Mutating a minibinder against a bacterial DUF4376 protein

The target is a bacterial DUF4376 domain-containing protein, possibly just one domain of it. Its binding site spans a helix, a neighboring strand and the loops around them.

Target sequence: MTDEQFSIGQIFVGIYPPEAAAWCNGFGDRYIKEIDKDADGKRRFQIVAVPAPTPEEQAAAELAKAKRERADTVSKITVEVDGMVFDGDETAQTRMGRTIAAATVLGVDLDTTKQVWVLADNTVAEPTIKQLARALQLAGAAQTKVWTTPYEPAS

Starting minibinder, 72 residues: QLFLFKEGEFSPDEIIEFIRRNLAPEDQEEVMELLQRIVEEGEGGPSPEAIAYFINEINELYFKEREEKAAQ

Predicted structure:
């Protein structure tokens, strides 16, 4: 048996309980609005339905959703080089770039110098600097592809 | 869209961006100051009650401003 404690249209005088606010927030289609005071000058609050979004608001929400999905796609990029699967998100790319830059300045042999690296599945590997450079190239290309794919909002 | 708050999946950065994009500057300042106090005053973080009031205040301000724009 479901026992509902609150309802749309319910009025509170003076203050509303935080439980009523939490109840509204859990649904997302209702909120508590301050309304005209009562005859004694006390504040009143009413649970009201959220108004339907305008077409402009709908378009903005769809665009915002698409941007979040694009960012989420970028954050989950992985790339494979020689059987190793690397994280390819922006943080991983920065770390690869720093490692490659340091190796270049120090004049190490890029084909034989290895670096301890944690792969996407959290296992430890020792890719060469050249393998890291390849992983960075692939991760950058994958990210560029996501960014340059045209956005078309859902109806 | 305020509908997104009901899913309980907003990061602090997403909440700040919503406030910045959707509320009038004076309301932005008020809400940002409230957020700061809620985050800083709890030793274990903000209480569920404070969060509930905070989310409802954002919703109320958003829809109040929306009604004012529609009346213009």
């Amino acid at each position: 048996m479901t026992d509902e404690q609150f309802s749309i249209g319910q009025i509170f005088v003076g203050i509303y309980p935080p439980e009523a606010a939490a109840w509204c927030n859990g649904f997302g289609d209702r909120y508590i609005k301050e309304i005209d005071k009562d005859a004694d000058g006390k504040r009143r609050f009413q649970i009201v339905a959220v108004p339907a979004p305008t077409p402009e608001e709908q378009a903005a929400a769809e665009l915002a959703k698409a941007k979040r999905e694009r960012a989420d796609t970028v954050s989950k990029i992985t790339v494979e080089v020689d059987g190793m699967v690397f994280d390819g998100d922006e943080t991983a790319q920065t770390r690869m770039g720093r490692t490659i830059a340091a190796a270049t300045v120090l004049g190490v042999d890029l084909d034989t110098t290895k670096q301890v690296w944690v792969l996407a599945d959290n296992t430890v590997a020792e890719p060469t600097i050249k393998q890291l450079a390849r992983a960075l190239q692939l991760a950058g290309a994958a990210q560029t592809k996501v960014w340059t794919t045209p956005y078309e909002p859902a109806s | 869209q305020l509908f997104l708050f009901k899913e309980g999946e907003f990061s602090p950065d997403e909440i700040i961006e919503f406030i910045r994009r959707n509320l009038a500057p004076e309301d932005q300042e008020e809400v940002m100051e409230l957020l700061q106090r809620i985050v800083e005053e709890g030793e274990g973080g903000p209480s569920p009650e404070a969060i509930a009031y905070f989310i409802n205040e954002i919703n109320e301000l958003y829809f109040k401003e929306r009604e004012e724009k529609a009346a213009q």

The binder's third helix makes most of the starting interface, lying across target Y16, P18, N25 and Y31. All structures and effects here come from computation, and none is measured experimentally. Each mutant is built on and compared with the reference, the best design so far. Residues belong to the binder unless marked as the target's.

1. Loop residue L4 has no lasting target contact, and I55 in helix 3 rests on target N25. What do L4R and I55V do? Result: The mutant scores level with the starting design, which remains the reference. R4 reaches target G28 and V55 still meets target N25, while contacts from N59 to target Y31 and from E60 to target K33 disappear. Gains and losses may cancel.

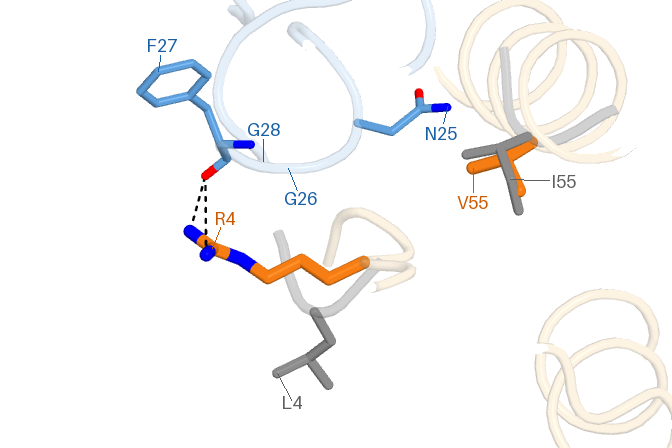
L4R and I55V near target N25 to G28, with the old binder laid onto the new pose; old side chains are gray, new ones orange and target residues blue. Here and below, any dashes link polar atoms that lie close in one sampled model; only those that persist from model to model count as bonds in the text.

2. E14 in helix 1 touches target R68, while N56 in helix 3 hydrogen-bonds to target Y16 and the backbone of target I32. How do E14S and N56T fare? Result: Predicted binding is about the same, and neither is kept. S14 leaves the target, and T56 rests on target Y16 without the hydrogen bonds. Those bonds may do little more than repay the cost of taking polar groups out of water.

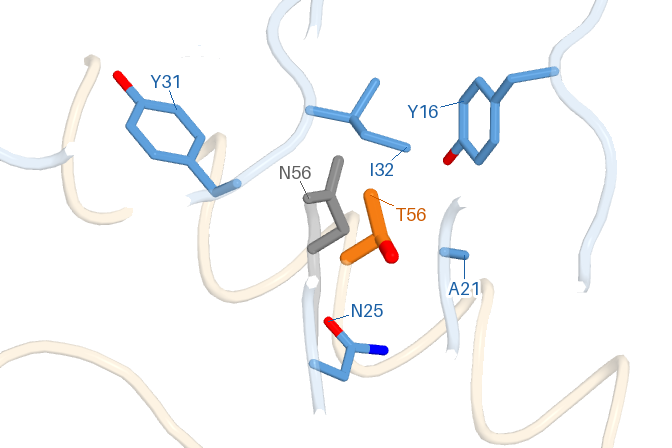
N56T with target Y16, A21, N25, Y31 and I32.

3. In helix 3, E49 touches target P18. E60 lies against target Y31 and K33 and hydrogen-bonds to the backbone of target E34, close to that residue's negative charge. What follows from E49W and E60W? Result: The mutant is predicted to bind more weakly and is dropped. Both tryptophans find surface to cover, but position 60 loses its hydrogen bond, and Y62 and R66 lose contacts with target E57. The bulky rings may disturb how the helix sits.

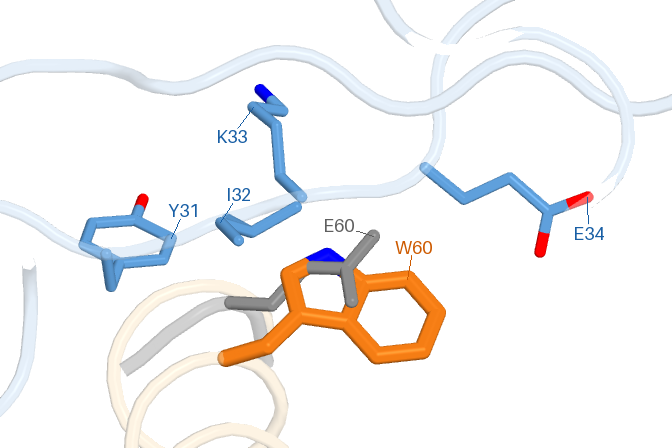
E60W with target Y31, I32, K33 and E34.

4. Loop residue S11 makes no steady contact, and F63 in helix 3 sits against target Y31, V50 and P51. What is the effect of S11D and F63M? Result: The mutant scores above the reference and replaces it. M63 keeps target Y31 and V50, and L4 now settles against target G28, R30 and Y31, although Y62 loses its hydrogen bond to target E57. Flexible methionine may suit this hydrophobic patch while leaving room for the N-terminal loop, but its effect cannot be separated from that of S11D.

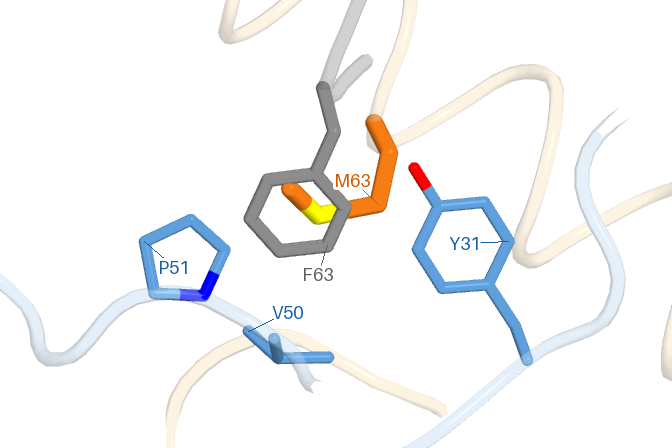
F63M with target Y31, V50 and P51.

5. L2 in the N-terminal loop only grazes target P53, and M63 contacts target Y31 and V50. How do L2H and M63L compare? Result: The pair is predicted to destabilize the complex and is discarded. L63 has the same partners as methionine, but H2 finds no steady contact, and L4 comes away from target G28, R30 and Y31. Losing that loop packing is a plausible cause, and either mutation could be responsible.

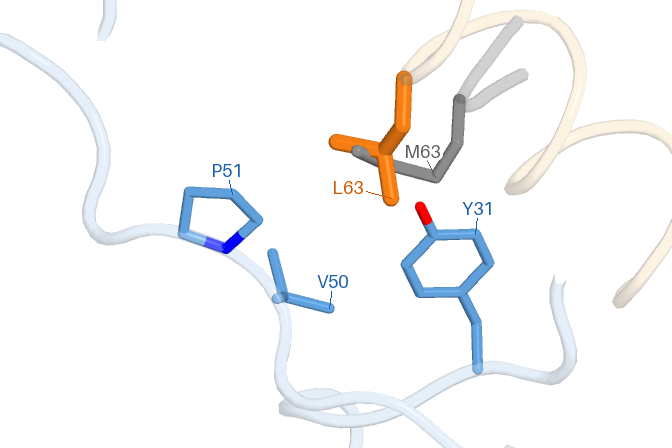
M63L with target Y31, V50 and P51.

6. L4 now lies against target G28 to Y31 and V50, while P12 in helix 1 has no steady partner. What happens with L4R and P12R? Result: Predicted binding is tighter, and this mutant becomes the reference. R4 lies along target G26, F27 and G28, and L2 takes over target D29, R30 and Y31. R12 stays off the interface. The rearranged loop may fit better, despite contacts lost by F3 and K6. L4R brings no gain alongside I55V in mutant 1, so its value may depend on context, or P12R may contribute indirectly.

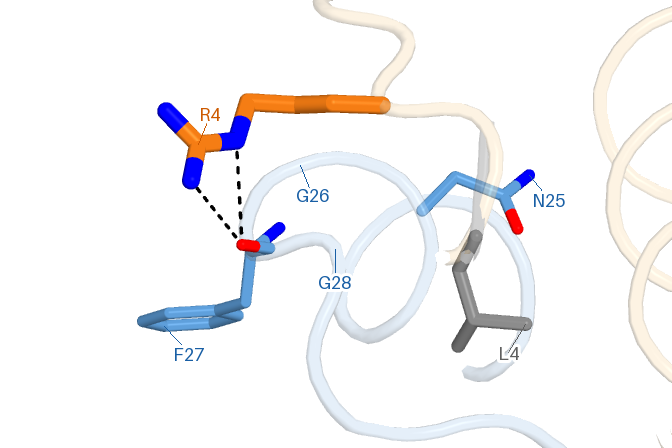
L4R near target N25 to G28, with the old binder laid onto the new pose.

7. Loop residue A24 is off the interface, and E49 touches target P18. What do A24S and E49D change? Result: The mutant scores about even with the reference and is not kept. S24 makes no steady contact, and the shorter D49 still reaches target P18, so glutamate's extra length seems unnecessary.

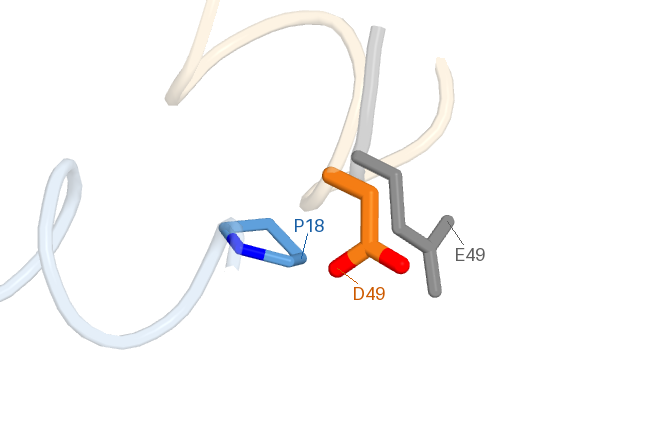
E49D with target P18.

8. The backbone of loop residue F5 hydrogen-bonds to the backbone of target N25 and G26, and E49 again rests on target P18. What if F5Y accompanies E49D? Result: Predicted binding hardly moves, and the reference stands. Y5 and D49 preserve those contacts, although binder A52 slips off target P18. Backbone bonds do not involve the ring, which probably explains why an added hydroxyl is tolerated.

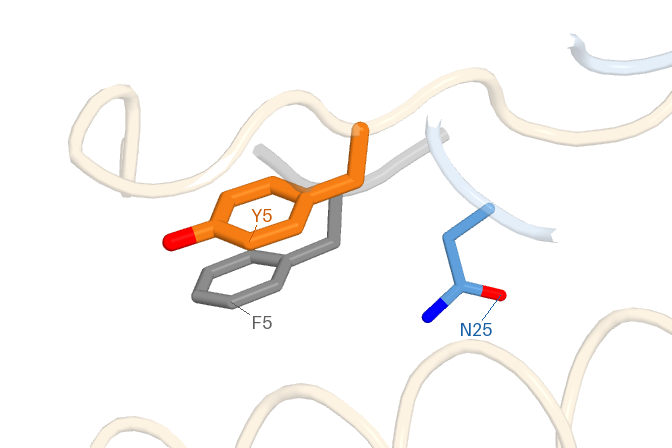
F5Y with target N25.

9. In the same loop, F3 brushes target N25, and F5 bonds through its backbone to target N25 and G26. How do F3Y and F5S perform? Result: They score on a par with the reference, and neither carries forward. Y3 remains marginal, while S5 keeps the bond to target N25 but not to target G26. The aromatic ring at position 5 appears dispensable.

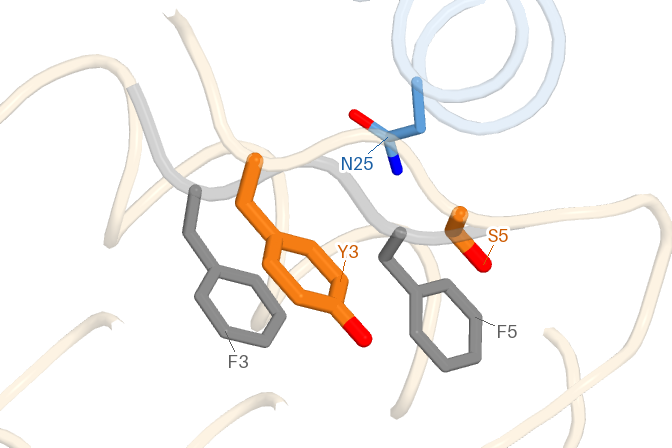
F5S and F3Y with target N25.

10. F5 pairs with the target backbone at N25 and G26, and A24 has no steady partner. What comes of combining F5Y and A24S? Result: The complex is predicted to be about as stable as before, so the reference stays. The contacts are unchanged, consistent with the tolerance of each mutation in its earlier pairing.

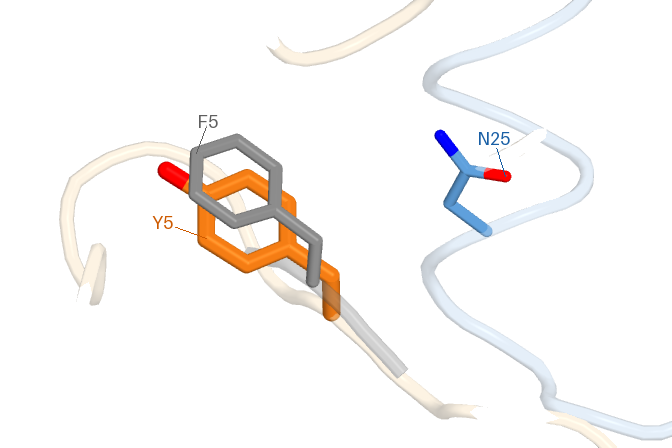
F5Y beside target N25.

11. E60 touches target Y31 and hydrogen-bonds to the backbone of target E34, while M63 covers target Y31 and V50. Where do E60V and M63I leave the design? Result: It scores much like the reference, which is retained. V60 and I63 preserve the packing. The bond to target E34 and the salt bridge from E67 to target K33 disappear, while R66 gains a hydrogen bond to the backbone of target P51. Covering the hydrophobic patch may matter more than any particular polar contact.

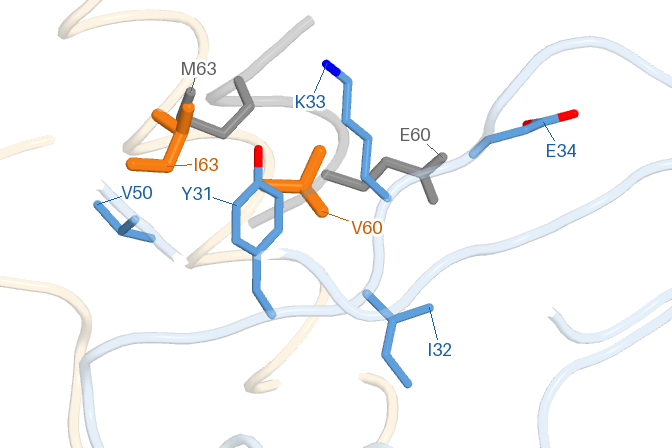
E60V and M63I with target Y31 to E34 and V50.

12. F5 bonds to the backbone of target N25 and G26, and E60 meets target Y31 and the backbone of target E34. What do F5L and E60Q bring? Result: There is no appreciable change in predicted binding, and both are set aside. L5 keeps the bond to target N25. Q60 retains the hydrogen bond and also touches target I32 and K33, which suggests that this position does not need a negative charge.

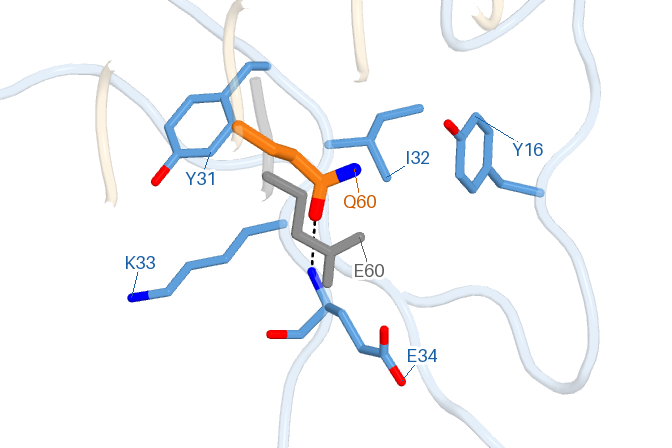
E60Q with target Y16 and Y31 to E34.

13. N56 hydrogen-bonds to target Y16 and I32, while R66, late in helix 3, only skims target V50 and E57. What is expected of N56A and R66K? Result: The mutant is predicted to bind about equally well and is not adopted. A56 nestles against target Y16 and A21, and K66 has no steady contact. As with threonine in mutant 2, modest packing may substitute for asparagine's hydrogen bonds.

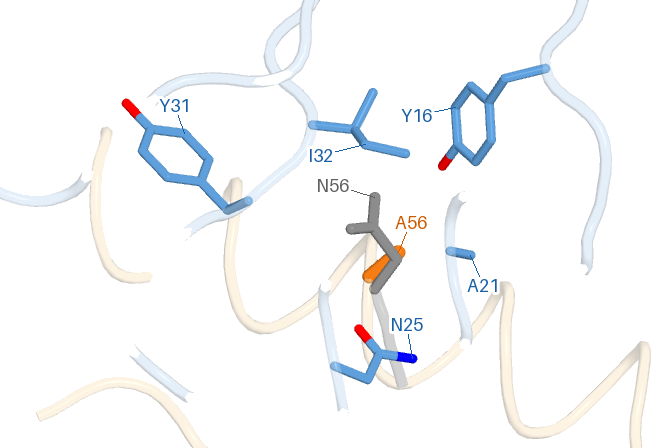
N56A with target Y16, A21, N25, Y31 and I32.

14. L2 covers target G28 to Y31 and V50, and R4 lines target G26 to G28. How does the complex respond to L2Y and R4Y? Result: This mutant scores below the reference and is dropped. Y2 shifts to target V50 and P53, Y4 loses hold of the target, and F5 gives up its backbone bond to target N25. F3 moves onto target G28, Y31 and V50, apparently without making up the loss. The rings probably fit this loop arrangement poorly, though neither is tested alone.

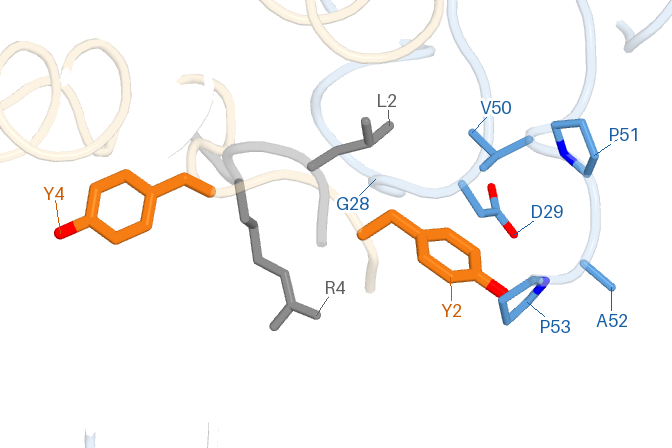
L2Y and R4Y near target G28, D29 and V50 to P53, with the old binder laid onto the new pose.

15. Neither E7 in the loop nor E17 in helix 1 touches the target steadily. Do E7P and E17A make a difference? Result: Predicted binding is essentially unchanged, as is the reference. P7 and A17 also stay off the interface. The loop presumably accommodates proline, and alanine generally suits a helix.

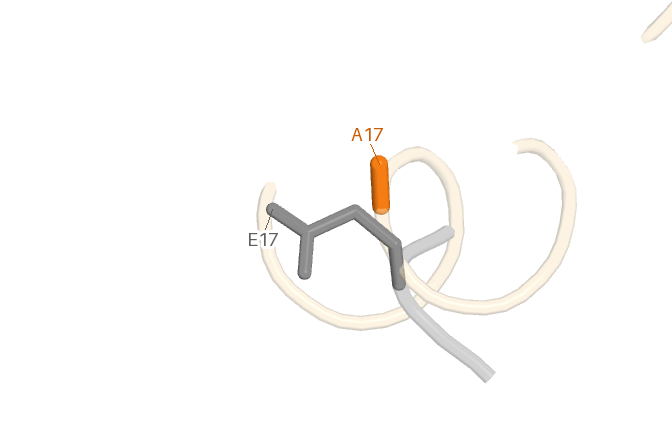
E17A, with no target residue close enough to be drawn.

16. R21 in helix 1 sits near the like charge of target R68, and I55 rests on target N25. What do R21A and I55P do? Result: The mutant is predicted to bind far worse and is rejected. A21 removes the close charge pairing and P55 still touches target N25, so the contacts do not explain the drop. Proline lacks a backbone amide hydrogen and probably disrupts helix 3, whereas valine is tolerated here in mutant 1. A contribution from R21A cannot be excluded.

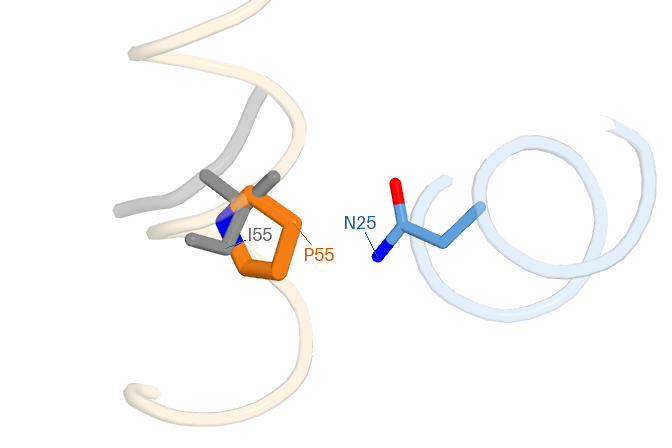
I55P with target N25.

17. M63 lies on target Y31 and V50, and R66 lightly touches target V50 and E57. How do M63P and R66N fare? Result: The mutant scores far below the reference and is discarded. It cannot be placed reliably on the target, so its contacts are unknown. Proline likely distorts helix 3 where it covers the hydrophobic patch, although R66N may share the blame.

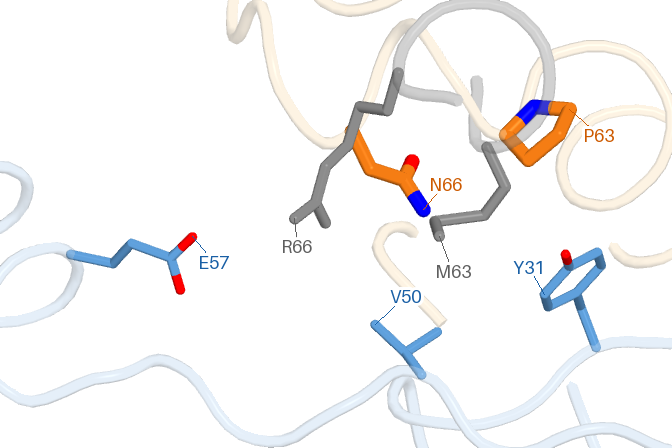
M63P and R66N near target Y31, V50 and E57, with the mutant laid onto the earlier design's pose.

The best design overall is mutant 6, which carries L4R, S11D, P12R and F63M. It scores far above the starting design, and its interface is predicted with confidence.

Final sequence: QLFRFKEGEFDRDEIIEFIRRNLAPEDQEEVMELLQRIVEEGEGGPSPEAIAYFINEINELYMKEREEKAAQ

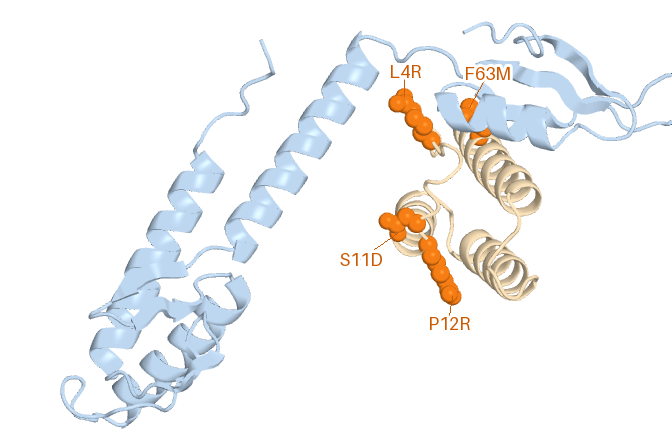
The whole final complex, with the target pale blue, the binder pale orange and side chains that differ from the start as orange spheres.

Against this target, the predictions favor an unbroken helix 3 supported by a well-seated N-terminal loop. Along the helix, small A52 fits against target P18, A21 and A22, and aromatic Y53 meets target Y16 and P18, though neither position is varied. Position 55 accepts isoleucine or valine against target N25. Position 63 favors a hydrophobic side chain over target Y31 and V50: methionine is in the best design, isoleucine is tolerated, and leucine appears only in a lower-scoring pair.

In the loop, the favored combination is leucine at 2, over target G28 to Y31 and V50, and arginine at 4, along target G26 to G28. Position 5 bonds to target N25 through its backbone and accepts varied side chains. Helix positions 49, 56 and 60 tolerate the small or medium replacements tried, even where hydrogen bonds are lost. The predictions argue against paired tryptophans at 49 and 60, paired tyrosines at 2 and 4 and, most strongly, mutants that put proline inside helix 3.